# A nanobody against a MoaD/ThiS family protein

The target, a MoaD/ThiS family protein from the TACK group: MITIKIRALFHLKDMLGARELTLKLKEGATIKDLIQILIERYGDKVESVLIGPNGKLNPIITILVNGLQIDFFNGINTTLADGDTVSFIPPVGGG

The starting nanobody, numbered sequentially along its chain: QVQLVESGGGLVQAGGSLKVSCAASGRTFSSLDMAWFRQAPGKEREFVSGILRSGYALYADSVKGRFTISRDNTKNTVSLQMDSLKPEDTAVYYCAAQSDSEFLIRRPEEYDYWGQGTQVTVSS

Co-folded model of the target and the binder:
């Protein structure tokens, strides 16, 4: 088992009910695994934020592992390690 | 290029068990996310269960606790153990494989490769 810290920044904290939470995952777990787990645990509120209408990861949400965008690793298939922090960041700015 | 062949379908009494299997050939199996879908007469194809390349398993609510999905990367197979079967589980069961991992695994249009299906019939 690995322990991961999840941060939902700005208004995204509402989808999880907290700014930060801790989850235990199996070794070898990926960002895609994490997203599936969050959707199963927190329901459609999380799905509607993280997943676009075409069923793909919503491109306007930024996902960081230890401060770096997942695009610098293996995207949604990025493997997580014990102690990693995963942050979800919404688009910020004018509305 | 991936080819998928299902097997193990058949007729079973309600409350019984059945295991369906999917053999994959072609590109590296360990890099594919896999799922089972089913289609009953007059209904749309629906998600049953999925298993990510990491081994993480997903289930439709209607089958949770009754079905178990597994994968064997050495045999290039995905299996679905179906227990406590109900007449409502009667359908053609399809194996599917997804190469684009940015999709969730619940929608049929998210899958590139499909098997021909195996019939499961649950009698009352």
């Amino acid at each position: 088992m690995i322990t991961i810290k999840i941060r939902a920044l700005f208004h995204l904290k509402d989808m999880l009910g907290a700014r930060e939470l801790t989850l235990k995952l199996k070794e070898g777990a990926t960002i895609k695994d994490l997203i599936q787990i969050l959707i199963e645990r927190y329901g459609d509120k999380v799905e509607s934020v993280l997943i676009g209408p075409n069923g793909k990861l919503n491109p306007i949400i930024t996902i960081l592992v230890n401060g770096l965008q997942i695009d610098f690793f293996n995207g949604i298939n990025t493997t997580l390690a014990d102690g990693d922090t995963v942050s979800f960041i919404p688009p910020v700015g004018g509305g | 290029q991936v080819q998928l062949v299902e097997s193990g379908g058949g007729l079973v009494q309600a409350g019984g068990s059945l295991k369906v299997s999917c053999a994959a050939s072609g590109r590296t199996f360990s890099s594919l996310d896999m799922a089972w879908f089913r289609q009953a007469p007059g209904k749309e194809r629906e998600f049953v269960s999925g298993i990510l390349r990491s081994g993480y398993a997903l289930y439709a609510d209607s089958v949770k606790g009754r079905f178990t999905i597994s994968r064997d990367n050495t045999k290039n197979t995905v299996s679905l153990q179906m227990d406590s079967l109900k007449p409502e589980d009667t359908a053609v069961y399809y194996c599917a494989a997804q190469s684009d991992s940015e999709f969730l695994i619940r929608r049929p249009e998210e899958y590139d490769y499909w098997g021909q299906g195996t019939q499961v019939t649950v009698s009352s």

Every structure and binding effect we discuss is a computed prediction, not a measurement.

## Ser101 to Leu

We begin with Ser101 to Leu in the binder's CDR3, and predicted affinity falls far below the starting design's. Serine hydrogen-bonds to target Asn77 and, through a backbone bond, Lys32. Leucine yields no reliable pose, perhaps because it is too bulky for this polar spot.

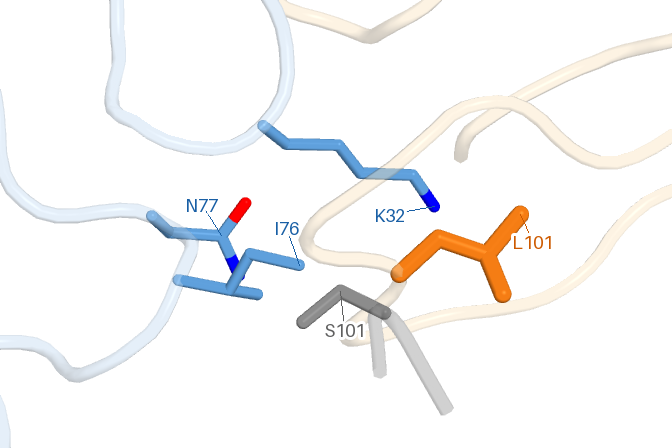
Ser101 to Leu, laid onto the earlier pose near target Lys32, Ile76 and Asn77, with the old side chain gray, the new orange and target residues blue. Here and below, any dashes link polar atoms that lie close in one sampled model; the discussion ignores those that don't recur across predictions.

## Leu104 to Asn

What happens with Leu104 to Asn in CDR3? Predicted binding goes down. Leucine rests against target Ile39, Glu47 and Ile51 and shares a backbone hydrogen bond with Gly55. Asparagine only grazes Gly55, suggesting that a small polar group cannot cover this partly hydrophobic patch.

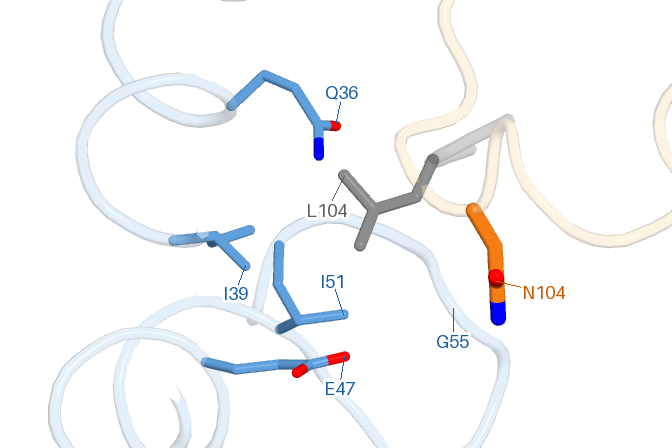
Leu104 to Asn, with target Ile39, Glu47, Ile51 and Gly55.

## Arg106 to Tyr

With Arg106 to Tyr in CDR3, the modelled partners associate far less readily. Arginine only brushes target Gln36 and Glu40, yet tyrosine leaves no dependable pose. Positive charge near Glu40 may matter more than that light contact suggests.

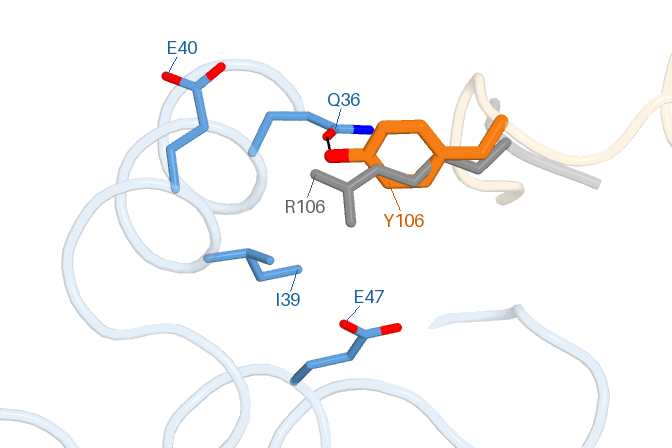
Arg106 to Tyr, with target Gln36, Ile39, Glu40 and Glu47.

## Ser54 to Arg

Our calculations indicate that Ser54 to Arg, in CDR2, strongly disfavors complex formation. Serine hydrogen-bonds to the target's helical Asp33. Arginine could in principle pair with that acid, but no convincing pose emerges, so space may be the limit.

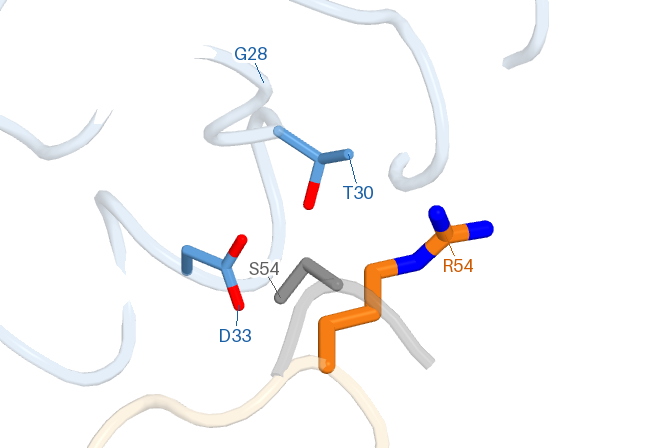
Ser54 to Arg, with target Gly28, Thr30 and Asp33.

## Leu58 to Tyr

Leu58 to Tyr in CDR2 weakens predicted binding. Leucine nestles against target Gln36 and Glu40, whereas tyrosine scarcely reaches them. Binder Leu104 gains contacts along that helix, apparently too little to compensate.

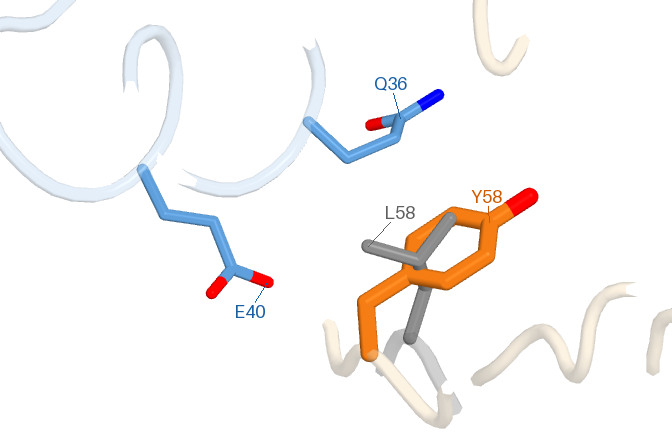
Leu58 to Tyr, with target Gln36 and Glu40.

## Gln98 to Tyr and Arg107 to His

Gln98 to Tyr with Arg107 to His, both in CDR3, is predicted to be strongly affinity-lowering. Glutamine hydrogen-bonds to target Lys32, and arginine skims Gly55. The variant has no reliable pose, and this trial cannot apportion the blame.

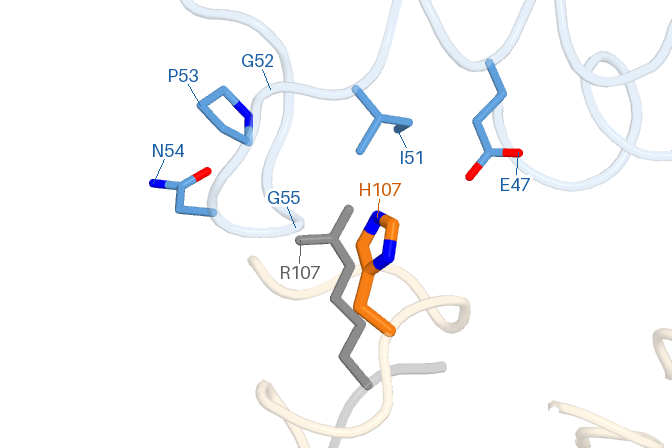
Arg107 to His, with target Glu47 and the Ile51 to Gly55 loop.

## Arg107 to Met

Now take Arg107 to Met alone: predicted affinity drops far below the running best, again without a trustworthy pose. Arginine's faint contact with target Gly55 hardly explains this. Both methionine and histidine give up its dependable positive charge, which may be what counts.

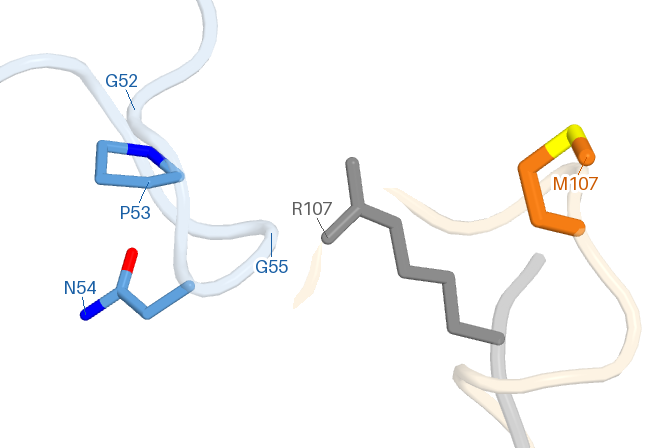
Arg107 to Met, with target Gly52, Pro53, Asn54 and Gly55.

## Glu110 to Tyr

With Glu110 to Tyr in CDR3, predicted binding goes up. Glutamate hardly meets target Asn54 and Gly55; tyrosine lies against both and hydrogen-bonds to the Pro53 backbone. A ring tipped with a hydroxyl seems well suited to this loop. Although binder Gln98 loses its bond to target Lys32, this becomes the running best.

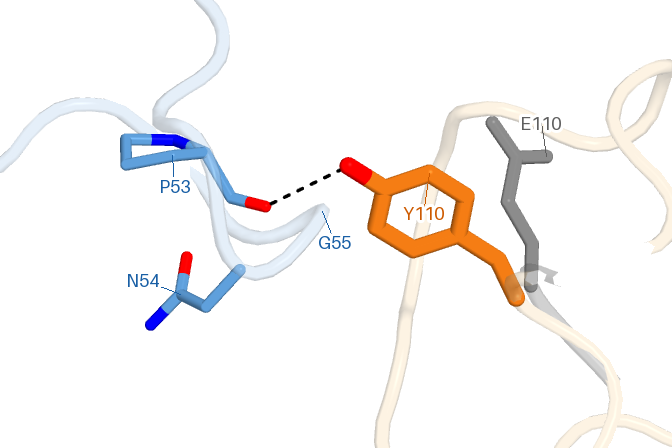
Glu110 to Tyr, with the old binder laid onto the new pose beside target Pro53, Asn54 and Gly55.

## Asp33 to Lys and Arg53 to Trp

Carrying Asp33 to Lys in CDR1 and Arg53 to Trp in CDR2, the binder is expected to associate less readily than the running best. Its salt bridge from position 33 to target Lys32 gives way to a hydrogen bond with Gln36. Tryptophan removes arginine's like-charge encounter with Lys32 but finds no lasting contact. Binder Asp100 now pairs with that lysine, apparently without making up the loss.

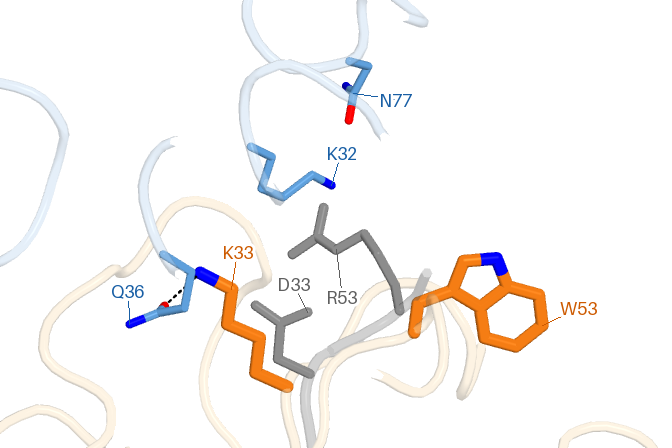
Asp33 to Lys and Arg53 to Trp, with target Lys32, Gln36 and Asn77.

## Ile105 to Val

Our calculations show Ile105 to Val, in CDR3, favoring complex formation. Both side chains merely graze target Gln36, and binder Glu102 loses its packing against target Lys56, so contacts do not explain the gain. Valine joins Tyr110 in the running best.

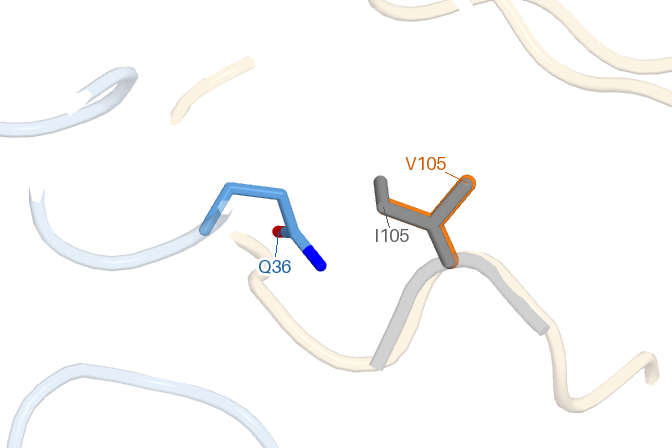
Ile105 to Val, with target Gln36.

## Glu102 to Asn

Glu102 to Asn in CDR3 leaves predicted binding about as it is. The salt bridge to target Lys56 disappears while the backbone hydrogen bond to Lys32 survives, suggesting that this charge is dispensable. The running best stays unchanged.

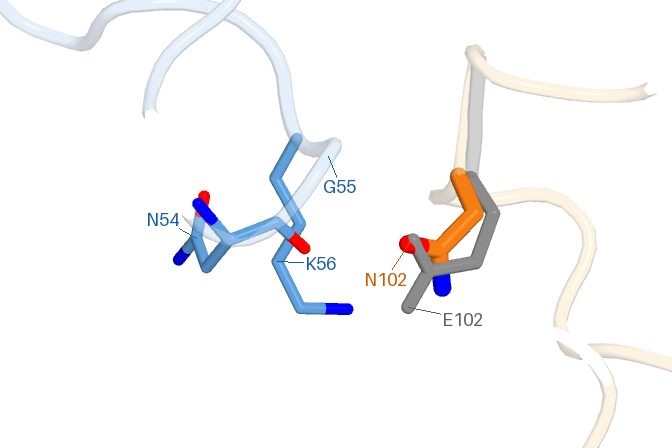
Glu102 to Asn, with target Asn54, Gly55 and Lys56.

## Ser101 to Trp

Ser101 to Trp is modelled as sharply affinity-lowering. Serine by now hydrogen-bonds to target Lys56, and tryptophan, like leucine, gives no credible pose. Both results suggest this CDR3 position needs something small and polar.

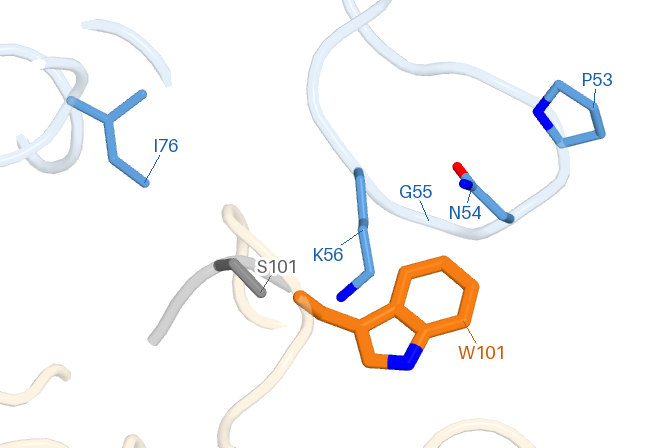
Ser101 to Trp, laid onto the earlier pose near target Pro53 to Lys56 and Ile76.

## Glu102 to Ile and Leu104 to Tyr

Combine Glu102 to Ile with Leu104 to Tyr, and predicted affinity rises above the running best. Isoleucine trades the salt bridge for packing against target Gly55 and Lys56, keeping the backbone bond to Lys32. Tyrosine preserves leucine's contacts with target Glu47, Ile51 and Gly55, and adds a hydrogen bond to the Gly52 backbone. Either replacement could be responsible, and both go forward.

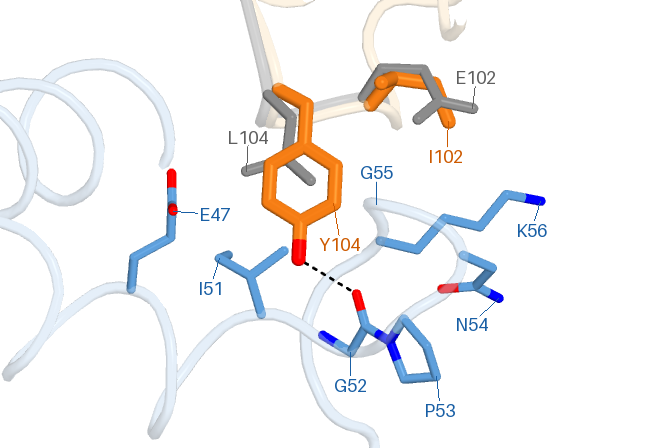
Leu104 to Tyr and Glu102 to Ile, with target Glu47 and the Ile51 to Lys56 loop.

## Tyr56 to Phe

What about Tyr56 to Phe in CDR2? Predicted binding more or less stays put. Either ring lies against target Asp33, Gln36 and Ile37, so the hydroxyl appears to add little here. The running best retains tyrosine.

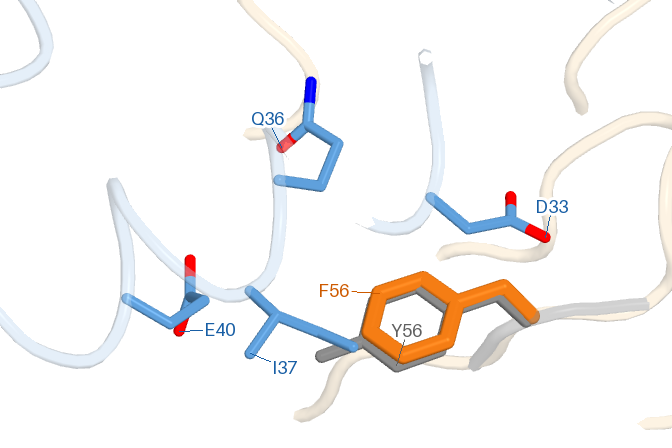
Tyr56 to Phe, with target Asp33, Gln36, Ile37 and Glu40.

## Phe103 to Gly and Tyr110 to Val

With Phe103 to Gly and Tyr110 to Val in CDR3, the modelled complex forms far less readily, and the pose shifts. Phenylalanine spans the target's helix and loops, touching Lys32, Ile35, Gln36, Ile51, Lys56, Leu57 and Ile76; glycine keeps only the backbone bonds to Gln36 and Gly55. Valine loses tyrosine's hold on target Pro53 and Asn54. Both missing rings plausibly contribute.

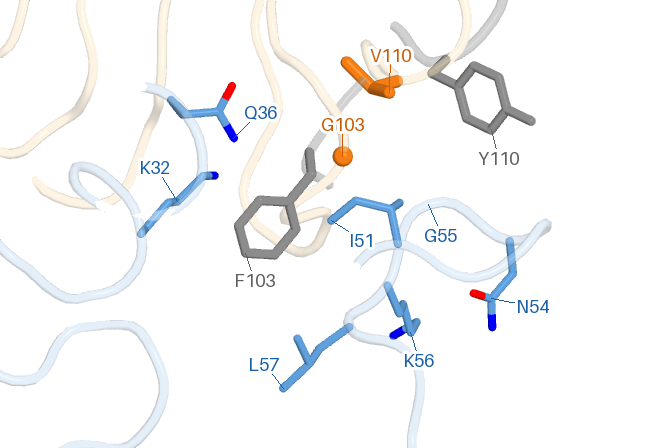
Phe103 to Gly and Tyr110 to Val, with target Lys32, Gln36, Ile51 and Asn54 to Leu57.

## Asp100 to Gln and Ile102 to Phe

Asp100 to Gln with Ile102 to Phe, both in CDR3, strongly disfavors the complex in our calculations. Glutamine gives up aspartate's hydrogen bonds with target Lys32 and Asn77 and engages Lys56 instead. Phenylalanine reproduces isoleucine's contacts, so suspicion falls on position 100, though the effects are not separated.

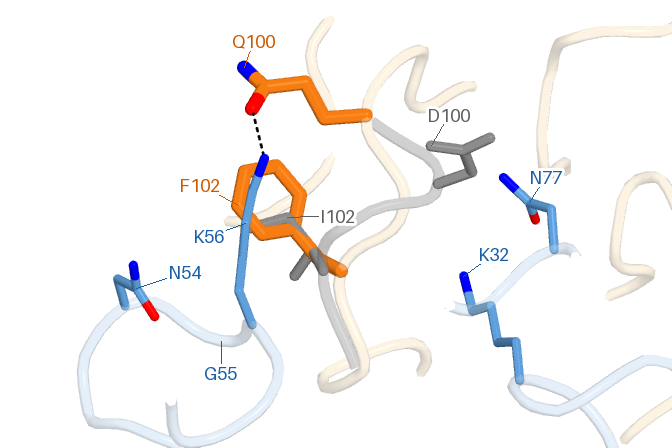
Ile102 to Phe and Asp100 to Gln, with target Lys32, Asn54 to Lys56 and Asn77.

## Asp100 to Asn and Tyr104 to Leu

Asp100 to Asn with Tyr104 to Leu greatly weakens predicted binding. Asparagine loses the same hydrogen bonds and only brushes target Lys56, while leucine keeps the packing but drops the bond to Gly52. Both neutral amides at position 100 accompany large losses, hinting that its negative charge suits the nearby lysines, but neither is tested alone.

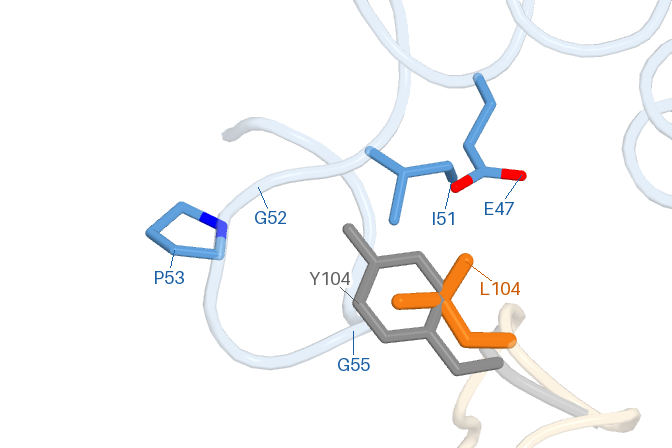
Tyr104 to Leu, with target Glu47, Ile51, Gly52, Pro53 and Gly55.

## What this target wants

The overall best carries Glu102 to Ile, Leu104 to Tyr, Ile105 to Val and Glu110 to Tyr. It has a confidently modelled interface and is predicted to bind far better than the start.

Its sequence: QVQLVESGGGLVQAGGSLKVSCAASGRTFSSLDMAWFRQAPGKEREFVSGILRSGYALYADSVKGRFTISRDNTKNTVSLQMDSLKPEDTAVYYCAAQSDSIFYVRRPEYYDYWGQGTQVTVSS

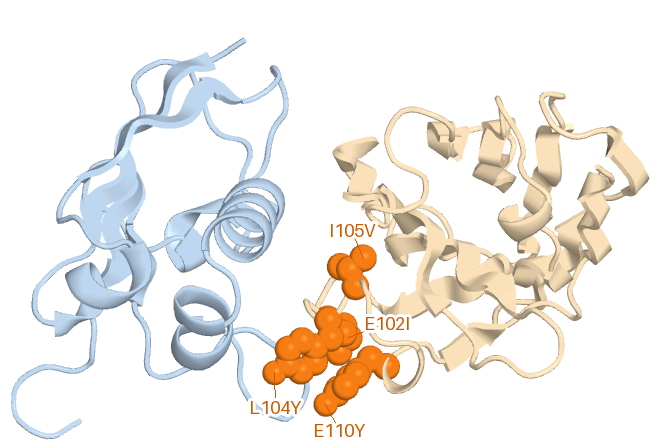
The final complex, with the target pale blue, the binder pale orange and side chains that differ from the start as orange spheres.

The predictions favor a CDR3 built around Phe103, wedged between the target's helix and loops. Binder tyrosines at 104 and 110 combine packing with hydrogen bonds to the backbone of target Gly52 and Pro53. Position 102 accepts varied side chains, with isoleucine in the best design, and valine is preferred at 105. In CDR2, the models favor leucine at 58 and either aromatic ring tried at 56.

Around that core, they favor keeping complementary charges: binder Asp33 pairs with target Lys32, and in the final model binder Arg106 and Arg107 pair with target Glu40 and Glu47. Binder Asp100, bonded to target Lys32 and Asn77, also looks worth preserving.

The predictions argue against bulky replacements for the binder's Ser54 and Ser101, a small polar residue at 104, neutralizing either CDR3 arginine, or stripping the rings from 103 and 110 together.